Q: The target is a DUF922 domain-containing protein from Hymenobacter: MRITWPEILLIALCATGPAAAQQVKLPAGAIRWSANRPLTVADFKGRPKTSDGHAALTSANINTGATCHANVFSGTAQASFDPATSWVRDPARMTPALLRHEQLHFDIAEVYARRLRQQLGALRVACDQLGTTFDRVSQAAYSAWQQAEDAYDRDTNHGLLHERQAQWEAQVQQQLRELAPFAEKDA

The starting minibinder is: MVSYKVEKEGNLLIIRFYDEEGKLLKEIILDEEDPDNINITFYSYDLLEEIKELLKEIEKEYLK

Here is the predicted structure of the unmutated complex.
């Protein structure tokens, strides 16, 4: 079968099993999620919007990558935090509870990054479908993550409902423990 | 509105997509001598449908 560049851009080819994953390159200044590196108030370097009534904003992302080289597919995902676009309205009044609420936004991103690593590691697709499959799996993971973020803030009223907040904290910690096999190996 | 750059480094064709503020959204690296050597990186999931439409134009202009 002849493979043309249009098919490569739409459908990537990988005919062999996975190789060692390449680490996703993060934007400059981004903080990689790590159980050993909790966020601090100093990490929130952005400016709050005047029209936004919230006490803080966590700007997190899931950065993903895929390679197919010499018939070897490798997929990666990395939860990251952007200090430049994350902010706290009044740093002097940031309570430990508010910081835990913002930290959980980042922890939720790691849950979904681990789920995506699991999905990418299980892919067994023809190389001519890799690009389409990678895009679809990554987009679905991103959508599920955004729905979880919305549900988290809605259910906790942005952390103000302390019992609901504690329930979410326990649930997310449980999910991270269950997904421990999919933690980044160099974290 | 998405912009893009197509650059060639040796045998590699490097395609990068940016938002209006210059933020890198997606990078695709293709090997013109090895179709199995493909690298795709998402930096953001913003504007995915616009990127997909631009890929159709890039395919016509640079890959045929």
């Amino acid at each position: 079968m002849r493979i043309t560049w249009p098919e490569i851009l739409l459908i990537a080819l990988c005919a062999t099993g996975p190789a060692a994953a390449q680490q996703v390159k993060l934007p400059a200044g981004a903080i990689r999620w790590s159980a050993n590196r909790p966020l601090t108030v100093a990490d929130f370097k952005g400016r709050p919007k005047t029209s936004d009534g919230h006490a803080a904003l966590t700007s997190a992302n899931i950065n993903t990558g895929a390679t197919c080289h010499a018939n070897v597919f490798s997929g990666t995902a990395q939860a990251s935090f952007d200090p430049a676009t994350s902010w706290v309205r009044d740093p002097a009044r940031m309570t430990p509870a508010l910081l835990r609420h913002e930290q959980l936004h980042f922890d939720i991103a790691e849950v979904y990054a681990r789920r995506l690593r699991q999905q990418l590691g299980a892919l067994r697709v023809a190389c001519d479908q890799l690009g389409t499959t990678f895009d679809r799996v990554s987009q679905a993971a991103y959508s599920a993550w955004q729905q979880a973020e919305d549900a988290y803030d809605r259910d906790t009223n942005h952390g103000l409902l302390h019992e609901r907040q504690a329930q979410w904290e326990a649930q997310v910690q449980q999910q991270l423990r269950e997904l421990a096999p999919f933690a980044e190996k160099d974290a | 509105m998405v912009s893009y750059k197509v650059e060639k480094e040796g045998n590699l064709l490097i395609i990068r997509f940016y938002d209006e503020e210059g933020k890198l959204l997606k990078e695709i690296i293709l090997d013109e001598e090895d179709p199995d050597n493909i690298n795709i990186t998402f930096y953001s999931y913003d504007l995915l449908e616009e990127i997909k439409e631009l890929l159709k134009e890039i395919e016509k202009e640079y890959l045929k």

A: All structures and binding outcomes here are computer predictions, not measurements.

Q: The first step pairs Y45K with K64R. The binder's loop residue Y45 hydrogen-bonds to target T64 and rests against S138 and Y142, while its K64 has no steady contact. What happens?

A: The pair comes out behind in the prediction, with no reliable placement on the target. Losing the tyrosine's contacts is the likelier cause, though the swaps aren't separated. The start remains the working design.

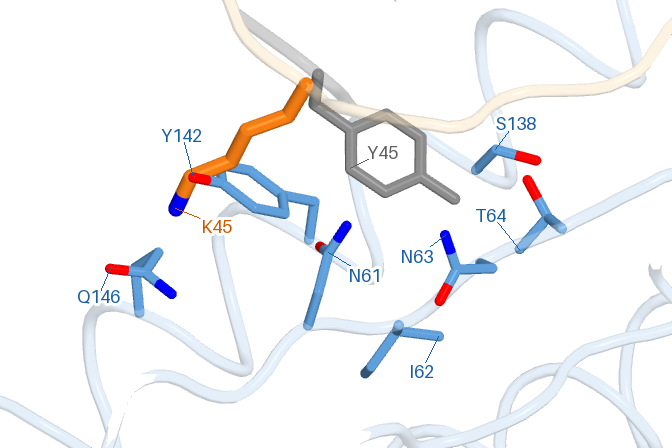
Y45K overlaid on the earlier pose near T64, S138 and Y142, with the old side chain gray, the new one orange and target residues blue. In every panel, a dashed line is a polar contact in that particular model; only those that persist from model to model count as bonds in the text.

Q: What about Y43Q, in the same loop? That tyrosine's backbone hydrogen-bonds to target N61 and N63.

A: It is expected to help, and joins the working design. In a shifted pose, Q43 bonds to both asparagines and to the backbone of target K25, while binder Y45 gains a hydrogen bond to target S138. A slim, neutral amide probably suits this polar spot.

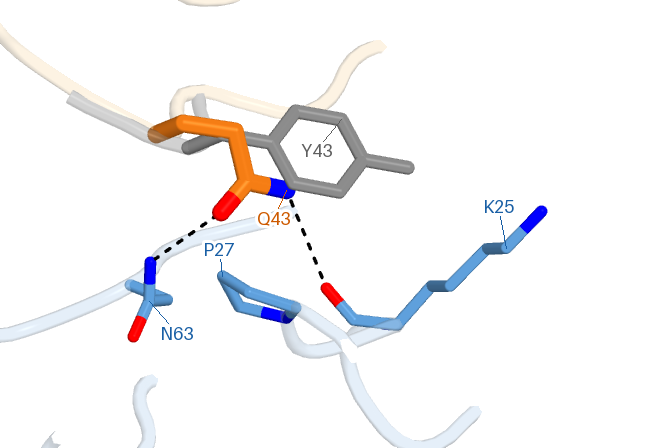
Y43Q beside target K25, P27 and N63.

Q: I40, on the binder's fourth strand, pairs its backbone with target A66 and packs against L130 and F134. How does I40A fare?

A: It falls behind in the prediction, and no dependable pose emerges. Alanine is presumably too small to cover that hydrophobic patch, so I40 stays.

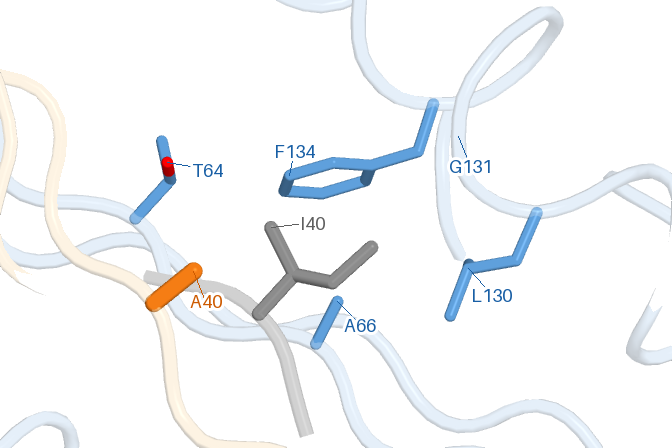
I40A near target A66, L130 and F134.

Q: And L48F? This leucine in the binder's helix leans on target Q139.

A: The prediction puts it ahead, so it is kept. The pose moves, and F48 touches target D135 as well as Q139. The broader ring likely covers more of the target's helix.

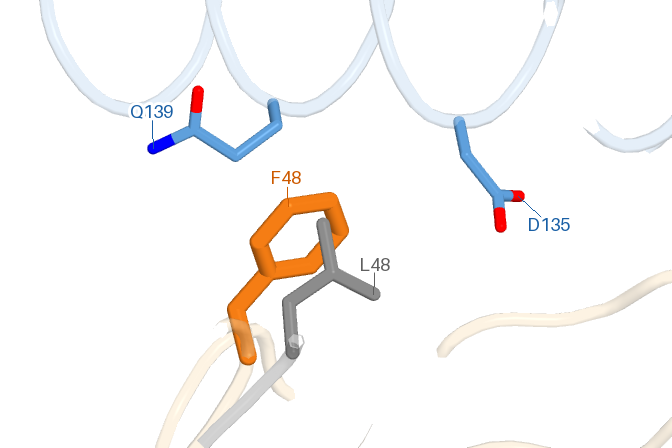
L48F with target D135 and Q139.

Q: I29, on the binder's third strand, has no lasting target contact. What does I29L do?

A: It is expected to hurt badly and is dropped. The pose shifts, but leucine makes no steady contact either, so the contacts don't explain the loss.

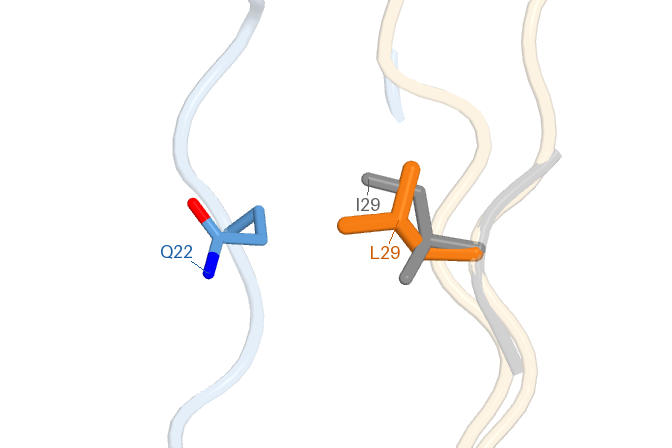
I29L near target Q22, with the old binder overlaid on the new pose.

Q: Binder Q43 bonds to target K25, N61 and N63. What about Q43R?

A: That comes out far behind in the prediction, and glutamine stays. Arginine lies against target P27 without those bonds. As the binder shifts, its D36 and I38 lose their backbone pairing with target A70 and C68. A long, charged side chain may fit poorly enough to pull the strand askew.

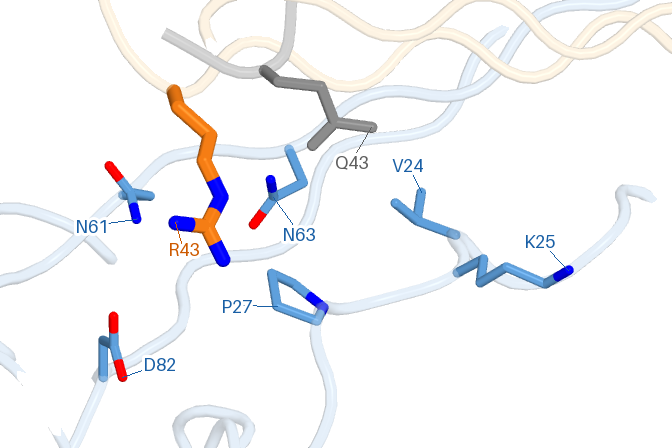
Q43R among target K25, P27, N61 and N63.

Q: Take R16L with I29Y, on the binder's second and third strands. Neither original residue touches the target consistently.

A: Together they are expected to hurt, so neither is kept. The pose changes, yet neither replacement finds a steady contact, leaving the cause unclear.

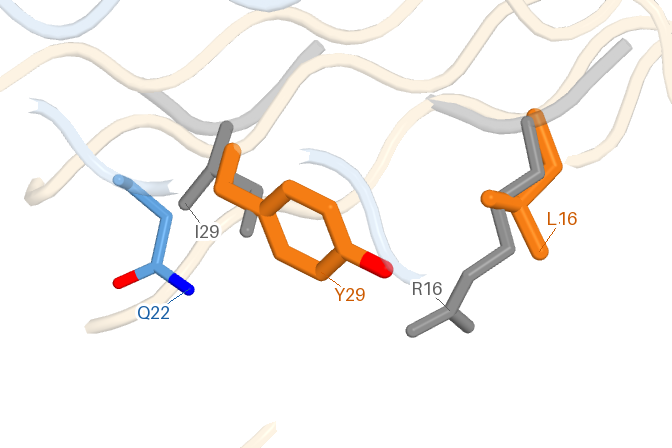
R16L and I29Y, with target Q22 drawn.

Q: Binder Y45 now hydrogen-bonds to target T64 and S138, and packs against both, plus Q139 and Y142. How does Y45F do?

A: The working design stays ahead of it in the prediction. In a shifted pose, F45 makes backbone bonds to target N61 and I62 and nestles against I62, T64, A141, Y142 and W145. Its bonds to T64 and S138 are gone, and binder F48 leaves target D135. The hydroxyl seems to position the ring, which the new packing doesn't make up for.

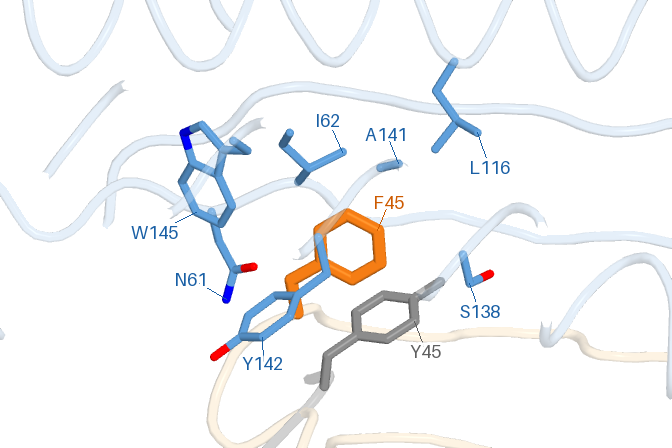
Y45F amid target I62, S138, A141, Y142 and W145.

Q: On the binder's fourth strand, I38 pairs with the backbone of target C68 and contacts C127 and L130. And I38A?

A: A large loss is predicted, with no trustworthy pose, so isoleucine remains. As at position 40, backbone pairing apparently needs support from a sizeable hydrophobic side chain.

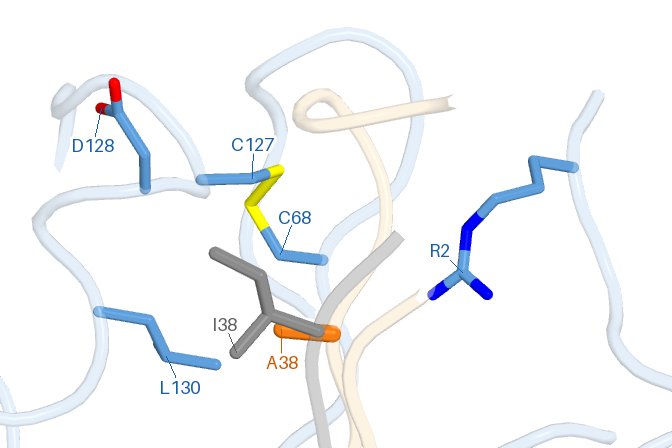
I38A near target C68, C127 and L130.

Q: What about F48M, given that the binder's ring sits on target D135 and Q139?

A: This swap is expected to hurt and is set aside. The pose shifts and methionine reaches only Q139, as leucine did, although binder D34 gains a hydrogen bond to target H69. A flexible chain probably covers less of the helix than a flat ring.

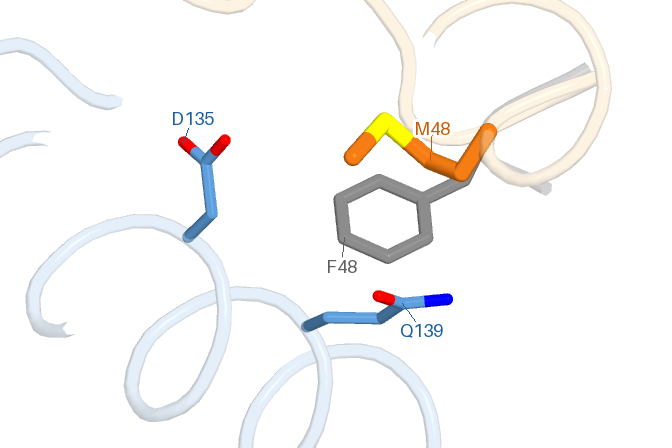
F48M beside target D135 and Q139.

Q: Now N37L with N39T, both on the fourth strand. Binder N37 grazes target C68 and H69, and N39 rests on T67.

A: They come out ahead in the prediction, and both enter the working design. With the pose adjusted, L37 packs against H69, T39 only brushes A66 and T67, and binder D34 hydrogen-bonds to H69. Better coverage of the histidine or threonine's preference for strands could contribute, but neither swap can be credited alone.

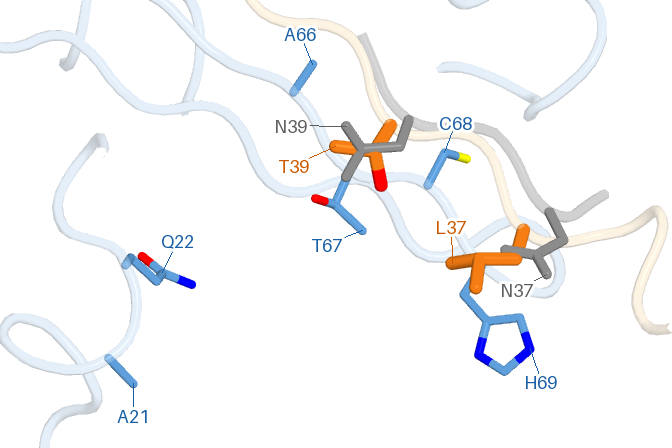
N37L and N39T along target A66, T67, C68 and H69.

Q: How about D36L with F42Q? The binder's loop residue D36 sits against target A70, bonded backbone to backbone. F42, on the fourth strand, pairs with T64 and packs against F134 and D135.

A: The combination is expected to hurt greatly and is discarded. Both backbone pairings survive a shift in pose, and L36 still touches A70. However, Q42 packs only against T64, and binder Y45 stops packing there. Losing the ring against F134 is a plausible cause, though D36L may share the blame.

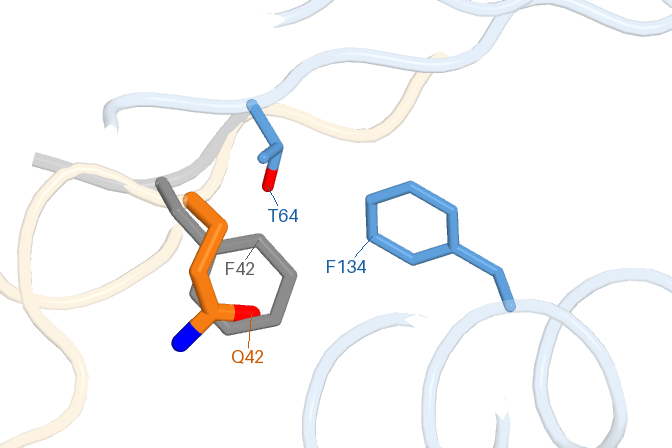
F42Q near target T64 and F134, with the old binder overlaid on the new pose.

Q: Binder F48 still lies against target D135 and Q139. What does F48N do?

A: It trails far behind in the prediction, so F48 stays. Asparagine has no steady contact, and binder Y45 loses its packing on target T64 and its bond to S138. A short polar group seems unable to reach the helix or brace the nearby loop.

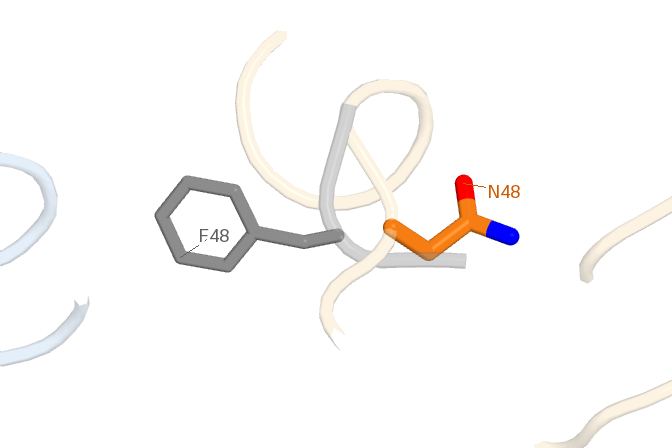
F48N, with the old binder overlaid on the new pose and no target residue close enough to draw.

Q: T41, on the binder's fourth strand, only skims target T64 and G65. What about T41Y?

A: Tyrosine is expected to help and is carried forward. It lies over G65, where the lack of a side chain presumably leaves room for a ring. Binder E49 also gains a salt bridge with target R136, though binder K52 brings a like charge near that arginine.

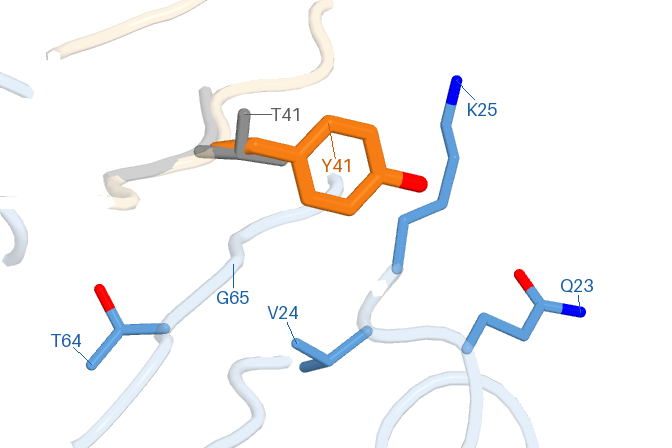
T41Y near target V24, T64 and G65.

Q: With binder Y41 covering target G65, how does Y41H compare?

A: The prediction places it behind, and Y41 is retained. Histidine scarcely touches T64 and G65, and binder E49 and K52 both lose their contact with target R136. The smaller, more polar ring probably covers the glycine less well.

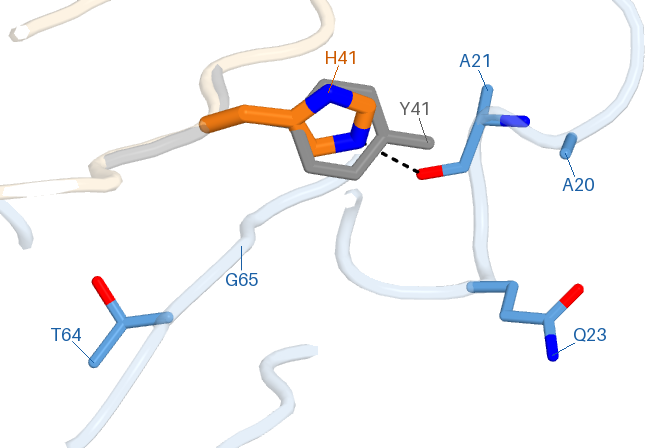
Y41H near target T64 and G65, with the old binder overlaid on the new pose.

Q: Consider D34P with I38K. The binder's loop residue D34 touches and hydrogen-bonds to target H69, while I38 pairs with C68 and packs against L130.

A: These come out well behind in the prediction, without a credible pose, and neither is adopted. Lysine puts charge at a hydrophobic contact, and proline cannot supply aspartate's hydrogen bond. Either could be responsible.

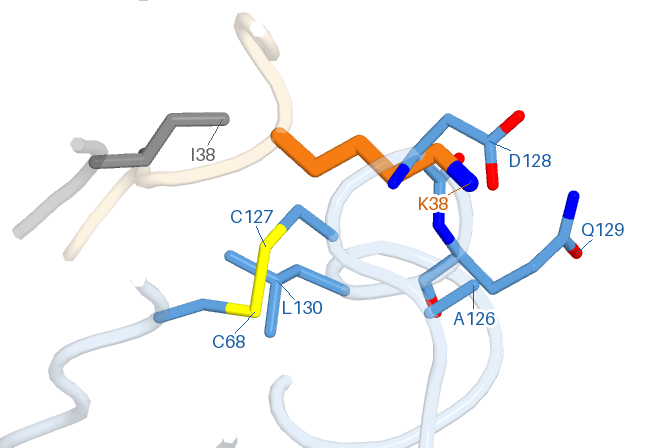
I38K overlaid on the earlier pose near target C68, C127 and L130.

Q: Which design is best overall?

A: The one combining Y43Q, L48F, N37L, N39T and T41Y, which has a confidently modelled interface and comes out far ahead of the start in the prediction: MVSYKVEKEGNLLIIRFYDEEGKLLKEIILDEEDPDLITIYFQSYDLFEEIKELLKEIEKEYLK

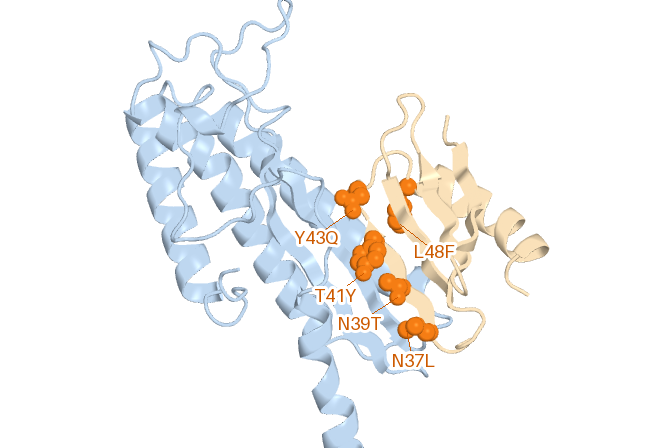
The final complex, with the target pale blue, the binder pale orange and side chains that differ from the start as orange spheres.

Q: What does this target want from a binder?

A: The predictions favor an edge strand, with binder positions 36, 38, 40 and 42 pairing along the backbone of target A70, C68, A66 and T64. Bulky hydrophobic side chains at 38, 40 and probably 42 cover target L130 and F134. On the strand's other face, tyrosine at 41 suits target G65, and L37 with T39 is favored as a pair.

Beyond the strand, they favor glutamine at 43 for target N61 and N63, tyrosine's ring and hydroxyl at 45 for T64, S138 and Y142, and phenylalanine at 48 for D135 and Q139. Binder K26 and E49 form salt bridges with target D135 and R136, though neither is varied here.

The predictions argue against shrinking the hydrophobic anchors, putting arginine at 43, or replacing the rings at 41, 45 and 48. They also caution against assuming that a binder residue without target contacts, such as I29, is free to change.